# A two-helix contact surface against a Methanobrevibacter resolvase

Target, a Methanobrevibacter resolvase or possibly one domain of it: MSEDKIKVHITEALTSKKIIEITEAYPSLEIITCSKSIYNRIPKKYLSALEQLDITVKVEYNQGAKPKYSKELIEKVIKLKENGLTPKEIADIVELSTKKTYYILEKYSDIKLNNYKRKYTKEEKENIKQLKKEGLKPNKISEITNIPIRTIYYILNKK

Starting design, a 68-residue minibinder: SPNLTPREYRETMEDVRMLVRLAKRAEREGNPVMFSKFHILFRYVTATFLGMTPDEIERYFRESMNAQ

Predicted structure:
């Protein structure tokens, strides 16, 4: 069962063959959305043809879909990340899965989620030592901090 | 006039033949909206890639619609 659409998103270059295929597939089409990069590569002649077909090409910055998550939830997740919480800790606080929390952080924040070659700051090491002083065992510290347990042992045993 | 490679010409003619088939189907099914869209695209492709004038395009379209 083929579904007619008023709006279609493209992720590839717009060729005459593609325009013909989309026009045949979606008789009610009025809007094509695409990234800014694709839009900038559309020849003006194609835009003229689409205009004659009553089709508007728009750049879609946010996918054009309605938001899955409220503005308030998004802001809370971002604020918690700015305060140094891990995605796992944030997920527990806002009652989301860790996967959904990563999605919000990647889509809506300027913070890069890059765990490769991570270096631990003086403040992070001191927090780990404080948690040990408070009586938490290394496996619990690893869970809370989202730092691998081998690293926790290393930090706790290093002078 | 456009300087199409043989490959580009072949691809353009495939698009032209597809548009004629779709226009014939739209006419047979009594769908004037879709017929108009394929006719517009036919004019676009033939003008842009084959360098045809408006009069040449309409004659070509009429002949193509009447061919088997």
């Amino acid at each position: 069962m083929s579904e007619d659409k008023i709006k279609v998103h493209i992720t590839e270059a717009l060729t005459s063959k593609k325009i013909i295929e989309i026009t045949e597939a979606y008789p009610s089409l009025e809007i094509i959305t695409c990234s800014k990069s694709i839009y900038n590569r559309i020849p003006k002649k194609y835009l003229s043809a689409l205009e004659q077909l009553d089709i508007t090409v728009k750049v879609e910055y946010n996918q054009g879909a309605k938001p899955k998550y409220s503005k308030e939830l998004i802001e809370k997740v971002i604020k918690l990340k700015e305060n140094g919480l891990t995605p796992k800790e944030i997920a527990d606080i806002v009652e989301l899965s860790t996967k959904k929390t990563y999605y919000i952080l990647e889509k809506y924040s300027d913070i890069k989620l890059n765990n490769y070659k991570r270096k631990y700051t003086k403040e992070e090491k001191e927090n780990i030592k404080q948690l040990k002083k408070e009586g938490l065992k290394p496996n619990k510290i690893s869970e809370i901090t989202n730092i691998p347990i081998r690293t926790i042992y290393y930090i706790l045993n290093k002078k | 006039s456009p300087n199409l490679t043989p490959r580009e010409y072949r691809e353009t003619m495939e698009d032209v033949r597809m548009l004629v088939r779709l226009a014939k189907r739209a006419e047979r099914e009594g769908n004037p909206v879709m017929f108009s869209k394929f006719h517009i695209l036919f004019r676009y492709v033939t003008a842009t890639f084959l360098g045809m004038t408006p009069d040449e395009i309409e004659r070509y379209f009429r002949e193509s619609m009447n061919a088997q």

The site on the target is mostly helical. One stretch supplies Ser16, Lys17, Ile19, Ile20, Thr23 and Glu24, with Pro27 in the loop beyond, and another supplies Lys45, Tyr46, Ala49, Gln52 and Leu53. The binder meets this surface with its helices 1 and 2.

All structures and binding changes here are computed by a model, and none is measured. Each design makes one swap in the binder and is compared with the working design, the best so far, which at first is the starting sequence.

## Helix 1 and the start of helix 2

Asp15Gly removes a helix 1 side chain that hydrogen-bonds to target Ser16 and packs against target Lys17 and Ile20. Predicted affinity shows a large decline from the working design. Glycine only grazes Ile20. The lost packing probably matters, and glycine's flexibility may also loosen the helix.

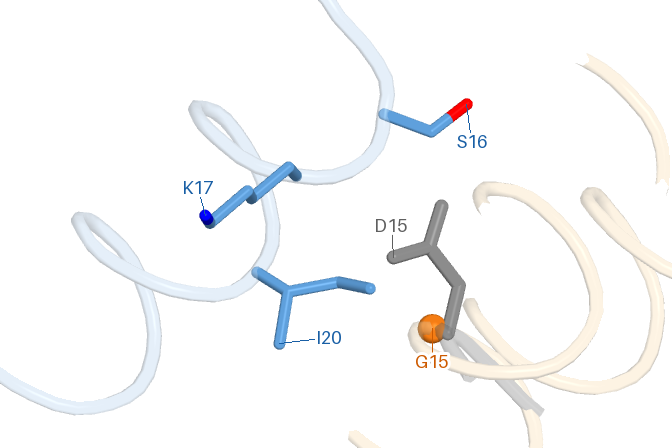
Asp15Gly beside target Ser16, Lys17 and Ile20, with the old side chain gray, the new one orange and target residues blue, as in all the close-ups. Here and below, any dashes link polar atoms that lie close in one sampled model; a bond that most other predictions lack is treated as absent in the text.

Met34Ile changes a helix 2 residue that lies against target Thr23 and Pro27. Modelled affinity worsens sharply. The variant cannot be placed on the target with confidence, so its contacts are unknown. Isoleucine is shorter and branches near the backbone, and may lack methionine's flexible reach.

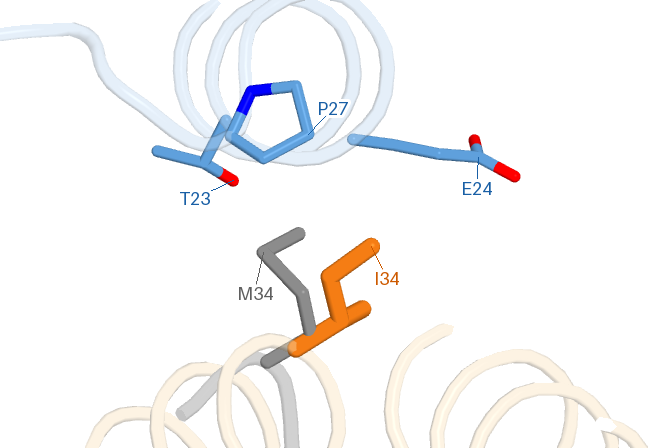
Met34Ile with target Thr23, Glu24 and Pro27.

Arg25Met replaces the helix 1 arginine that forms a salt bridge with target Glu24. The computed verdict is a loss. Methionine finds no stable partner on the target, although this alone does not establish that the missing bridge is the cause.

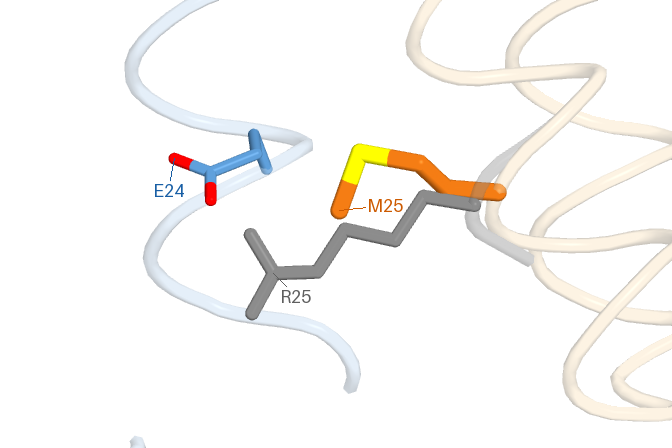
Arg25Met with target Glu24.

## The middle of helix 2

In Lys37Leu, the original lysine packs against target Thr23 and Leu53 and hydrogen-bonds to the backbone of target Pro27. The predicted effect on binding is strongly unfavorable. No reliable bound arrangement emerges. Lysine offers a long hydrocarbon stem and a hydrogen-bond donor at its tip, and leucine probably cannot do both jobs.

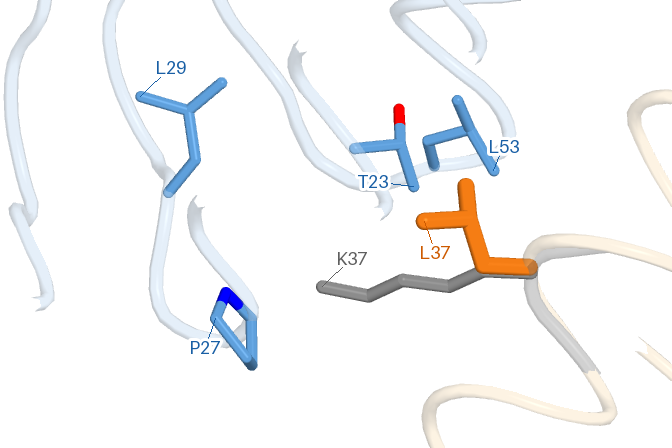
Lys37Leu laid onto the earlier design's pose, with target Thr23, Pro27, Leu29 and Leu53.

Leu41Ala shortens a side chain that sits among target Ile19, Ile20, Thr23 and Leu53. Once it is introduced, the modelled interaction weakens greatly, and the binder's placement becomes uncertain. A methyl group likely leaves a gap in this largely nonpolar patch, where the two target stretches meet.

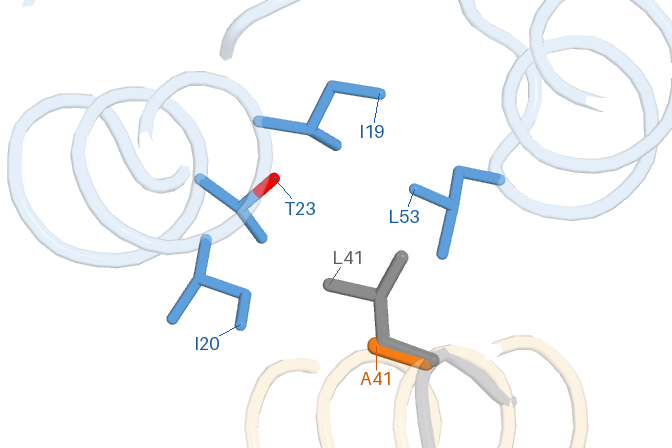
Leu41Ala laid onto the earlier design's pose, with target Ile19, Ile20, Thr23 and Leu53.

Phe38Ile exchanges the ring that rests on target Glu24 for a branched aliphatic group. Predicted affinity falls far below that of the working design. There is no trustworthy pose to inspect, but the flat ring may cover this surface in a way isoleucine cannot.

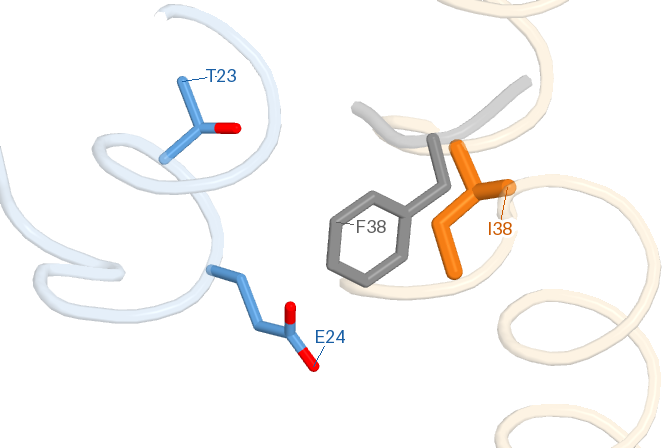
Phe38Ile with target Thr23 and Glu24.

Met34Tyr puts an aromatic residue in place of the methionine touching target Thr23 and Pro27. Computed affinity is much worse, and the model settles on no dependable complex. With both a branched residue and a ring faring badly, this spot seems to suit a slender, flexible chain.

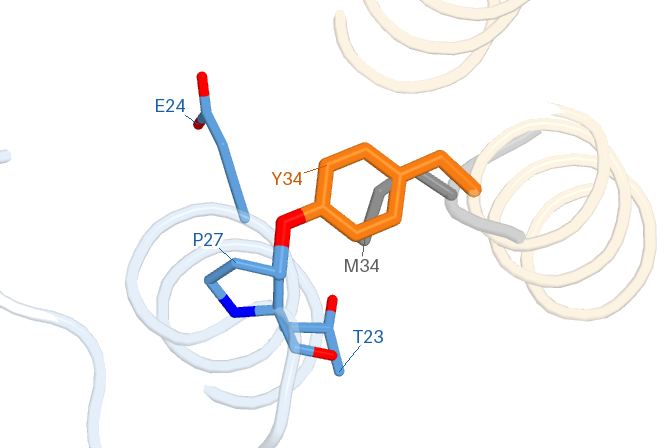
Met34Tyr with target Thr23, Glu24 and Pro27.

Ile40Trp enlarges the residue that packs against target Gln52 and Leu53. The predicted verdict is a heavy loss. How this variant would sit is unresolved, but the bulky indole plausibly crowds the target helix.

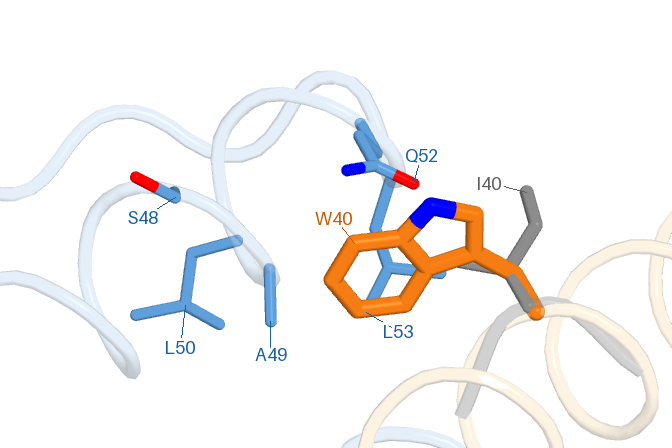
Ile40Trp laid onto the earlier design's pose, with target Ser48, Ala49, Leu50, Gln52 and Leu53.

Leu41Phe places a ring where leucine contacts target Ile19, Ile20, Thr23 and Leu53. Its modelled effect on binding is very unfavorable, again without a convincing pose. Taken with the alanine result, this suggests that the patch needs a side chain of the proper size as well as a hydrophobic one. None of the swaps so far is kept.

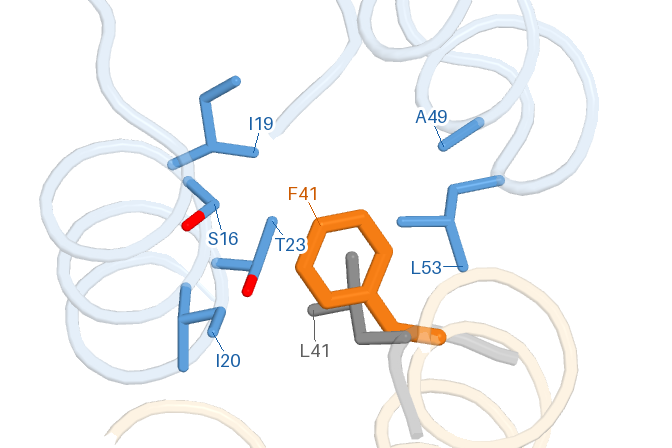
Leu41Phe with target Ser16, Ile19, Ile20, Thr23, Ala49 and Leu53.

## The helix 1 face and the patch at target Tyr46

Asp15Asn turns a carboxylate into an amide, at the residue that hydrogen-bonds to target Ser16 and packs against target Lys17 and Ile20. With it in place, the predicted interaction strengthens, and this becomes the working design. Asparagine keeps the packing but drops the hydrogen bond, so that bond appears dispensable. A neutral group may be easier to bury beside Ile20, and unlike glycine it preserves the side chain's bulk.

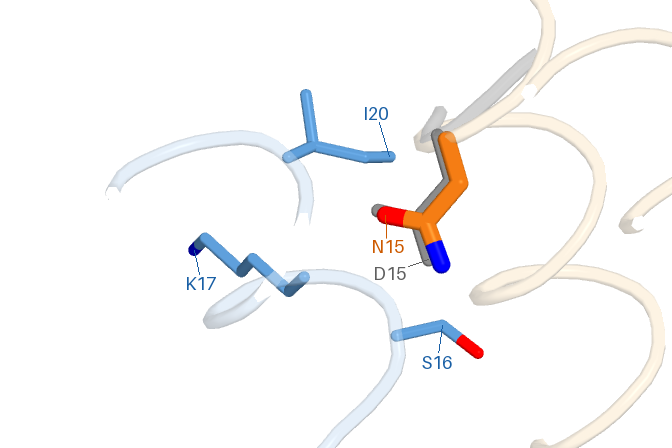
Asp15Asn with target Ser16, Lys17 and Ile20.

Leu22Asn makes a polar residue of the helix 1 leucine lying against target Glu24. Computed affinity declines from the working design, and the swap is dropped. Asparagine still touches Glu24, and binder Phe38 gains contact with target Thr23, so the contacts do not explain the decline. Leucine may simply support the helix better.

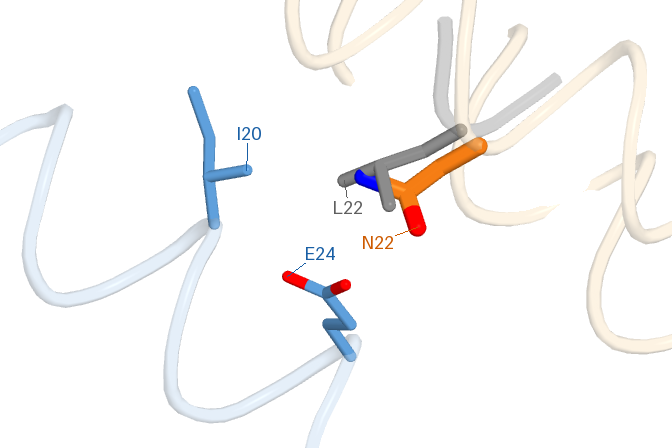
Leu22Asn with target Ile20 and Glu24.

Tyr44Phe removes the hydroxyl from a helix 2 ring that packs against target Lys45, Tyr46 and Ala49. Modelled affinity improves, and the working design now carries both Asn15 and Phe44. The ring keeps the same neighbors. The hydroxyl has no evident hydrogen-bond partner on the target, so removing it may avoid the cost of partly burying an unpaired polar group.

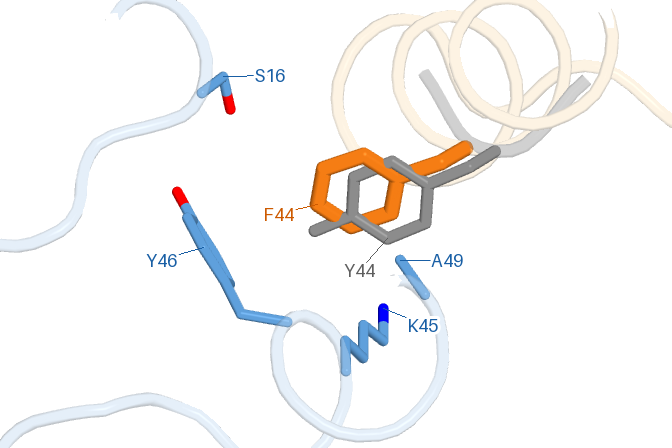
Tyr44Phe with target Ser16, Lys45, Tyr46 and Ala49.

Arg25Lys keeps a positive charge on the residue that pairs with target Glu24. The predicted verdict is roughly neutral, and arginine stays. Lysine makes no lasting contact with the target, which suggests that the salt bridge contributes little.

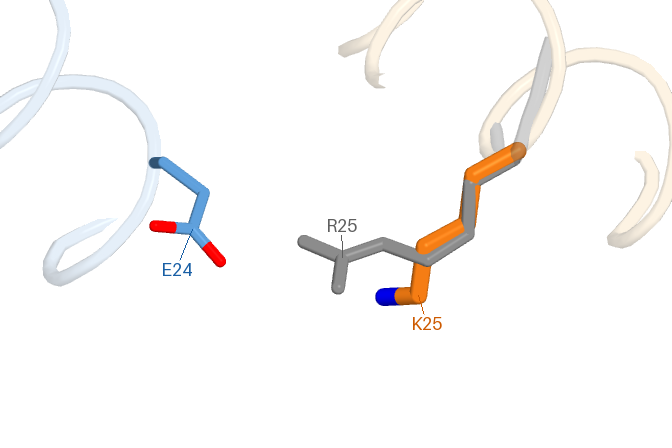
Arg25Lys with target Glu24.

Leu19Pro brings proline into helix 1, where leucine leans on target Ile20. The computed effect on binding is close to null, so the working design is unchanged. Proline still touches Ile20. Binder Phe38 picks up target Thr23 and binder Phe44 picks up target Ser16, while binder Leu41 loses target Ile19. These shifts may offset one another. Since proline usually disrupts helices, the tolerance deserves caution.

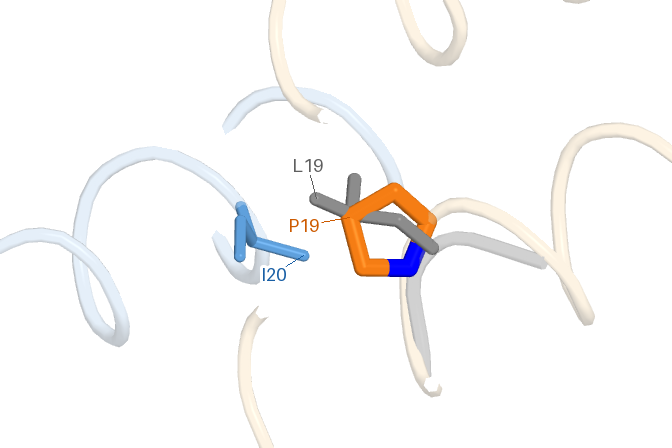
Leu19Pro with target Ile20.

## Around target Thr23 and Glu24

Phe38Arg puts a positive charge in place of the ring that packs on target Glu24. Once it is introduced, the predicted interaction weakens markedly. Arginine does touch Glu24, forms a salt bridge with it and hydrogen-bonds to target Thr23. However, binder Met34, Lys37 and Leu41 all lose their packing against Thr23. The new polar bonds apparently fail to make up for the disturbed fit, and phenylalanine is kept.

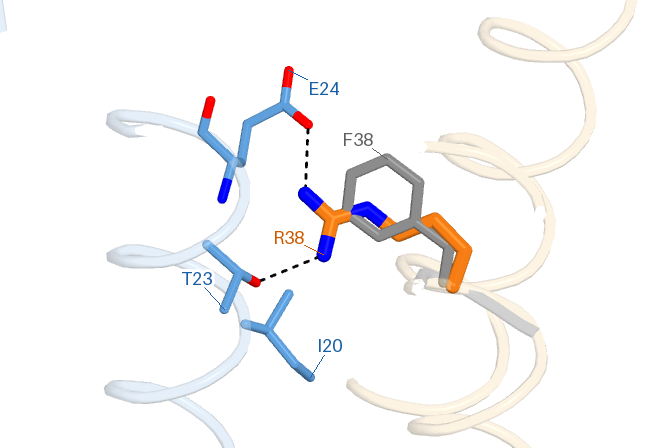
Phe38Arg with target Ile20, Thr23 and Glu24.

Lys37Glu reverses the charge of the residue that touches target Thr23 and Leu53 and bonds to the target's Pro27 backbone. Modelled affinity drops steeply from the working design, so lysine remains. Glutamate keeps Leu53 but loses Thr23 and Pro27, instead contacting target Lys99, outside the original site, and forming a salt bridge with it. Like leucine, it cannot donate a side-chain hydrogen bond to a backbone carbonyl, which may underlie both results.

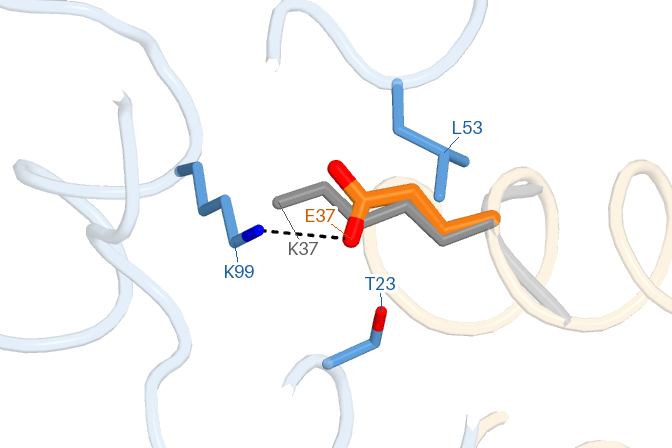
Lys37Glu, with the old binder laid onto the new pose, beside target Thr23, Leu53 and Lys99.

Leu41Asp introduces an acid at the leucine surrounded by target Ile19, Ile20, Thr23 and Leu53. Predicted affinity worsens severely, and the swap is discarded. The model gives no credible placement. Burying a short, charged side chain among these residues is probably too costly.

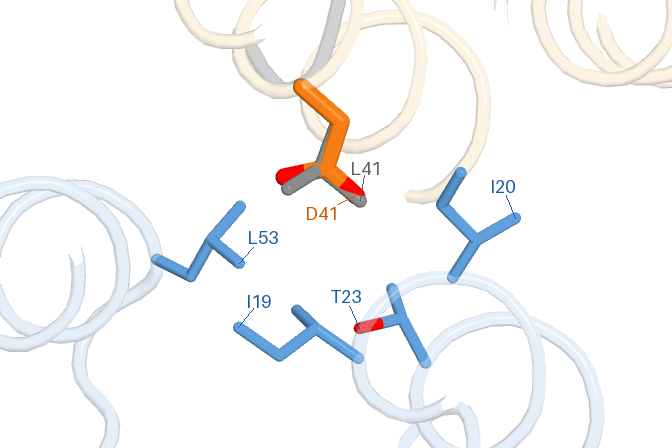
Leu41Asp laid onto the earlier design's pose, with target Ile19, Ile20, Thr23 and Leu53.

Leu41Ile replaces that same leucine with its isomer. The computed verdict is about neutral, and leucine is retained. Isoleucine holds on to target Ile19, Thr23 and Leu53 but no longer reaches target Ile20. Matching leucine's volume and nonpolar character seems to be enough, where alanine, phenylalanine and aspartate each miss on size or polarity.

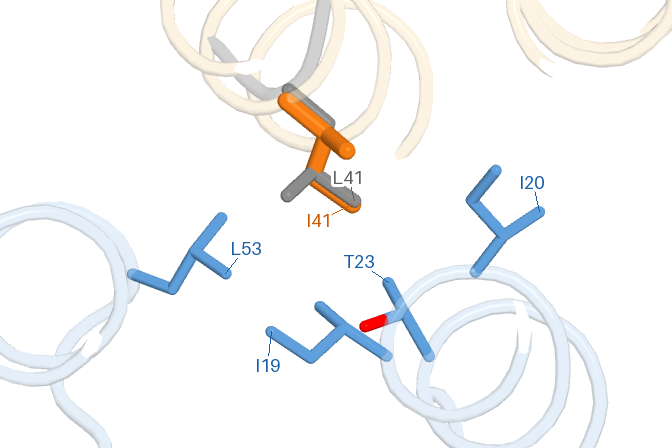
Leu41Ile with target Ile19, Ile20, Thr23 and Leu53.

Arg25Ala trims away the side chain that bridges to target Glu24. Its predicted effect on binding is essentially null, and it is not carried forward. Alanine has no persistent target contact, so neither the bridge nor the charge looks necessary. The contacts leave the decline with methionine unexplained, though that swap is made in the starting sequence, without Asn15 and Phe44.

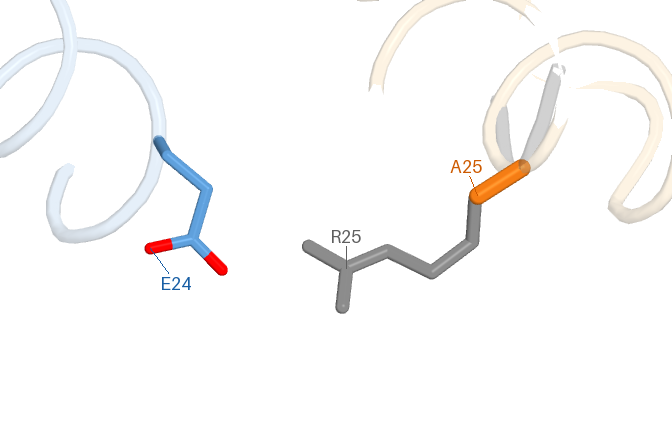
Arg25Ala with target Glu24.

## The resulting complex

The best design overall combines Asp15Asn and Tyr44Phe. It is predicted to bind far better than the starting design, and its interface is modelled with confidence.

Final sequence: SPNLTPREYRETMENVRMLVRLAKRAEREGNPVMFSKFHILFRFVTATFLGMTPDEIERYFRESMNAQ

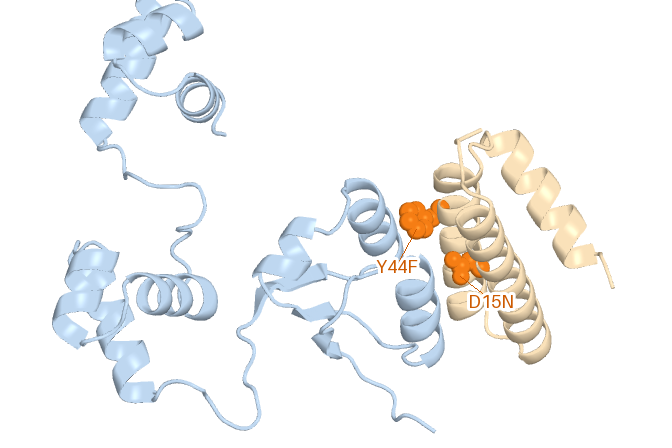
The whole final complex, with the target pale blue, the binder pale orange and the side chains that differ from the start as orange spheres.

## What the target wants from a binder

The predictions favor a close-fitting helix 2 as the core of the interface. Binder position 41 needs a medium aliphatic side chain, leucine or isoleucine, against the patch around target Ile19, Thr23 and Leu53. The modelled fit also prefers flexible methionine at 34, lysine at 37 to reach the target's Pro27 backbone, phenylalanine at 38 over target Glu24, and isoleucine over tryptophan at 40. At 44, phenylalanine is favored over tyrosine against target Lys45, Tyr46 and Ala49.

On binder helix 1, the predictions favor neutral asparagine at 15, packed against target Lys17 and Ile20, and leucine over asparagine at 22. Positions 19 and 25 look more forgiving, although methionine at 25 fares worse.

The computed results argue against glycine at 15, large rings at 34, 40 or 41, and a tiny or charged residue at 41. They also discourage trading packing for charge pairs: the swaps that create new salt bridges both lose packing on target Thr23, and both are predicted to bind much more weakly.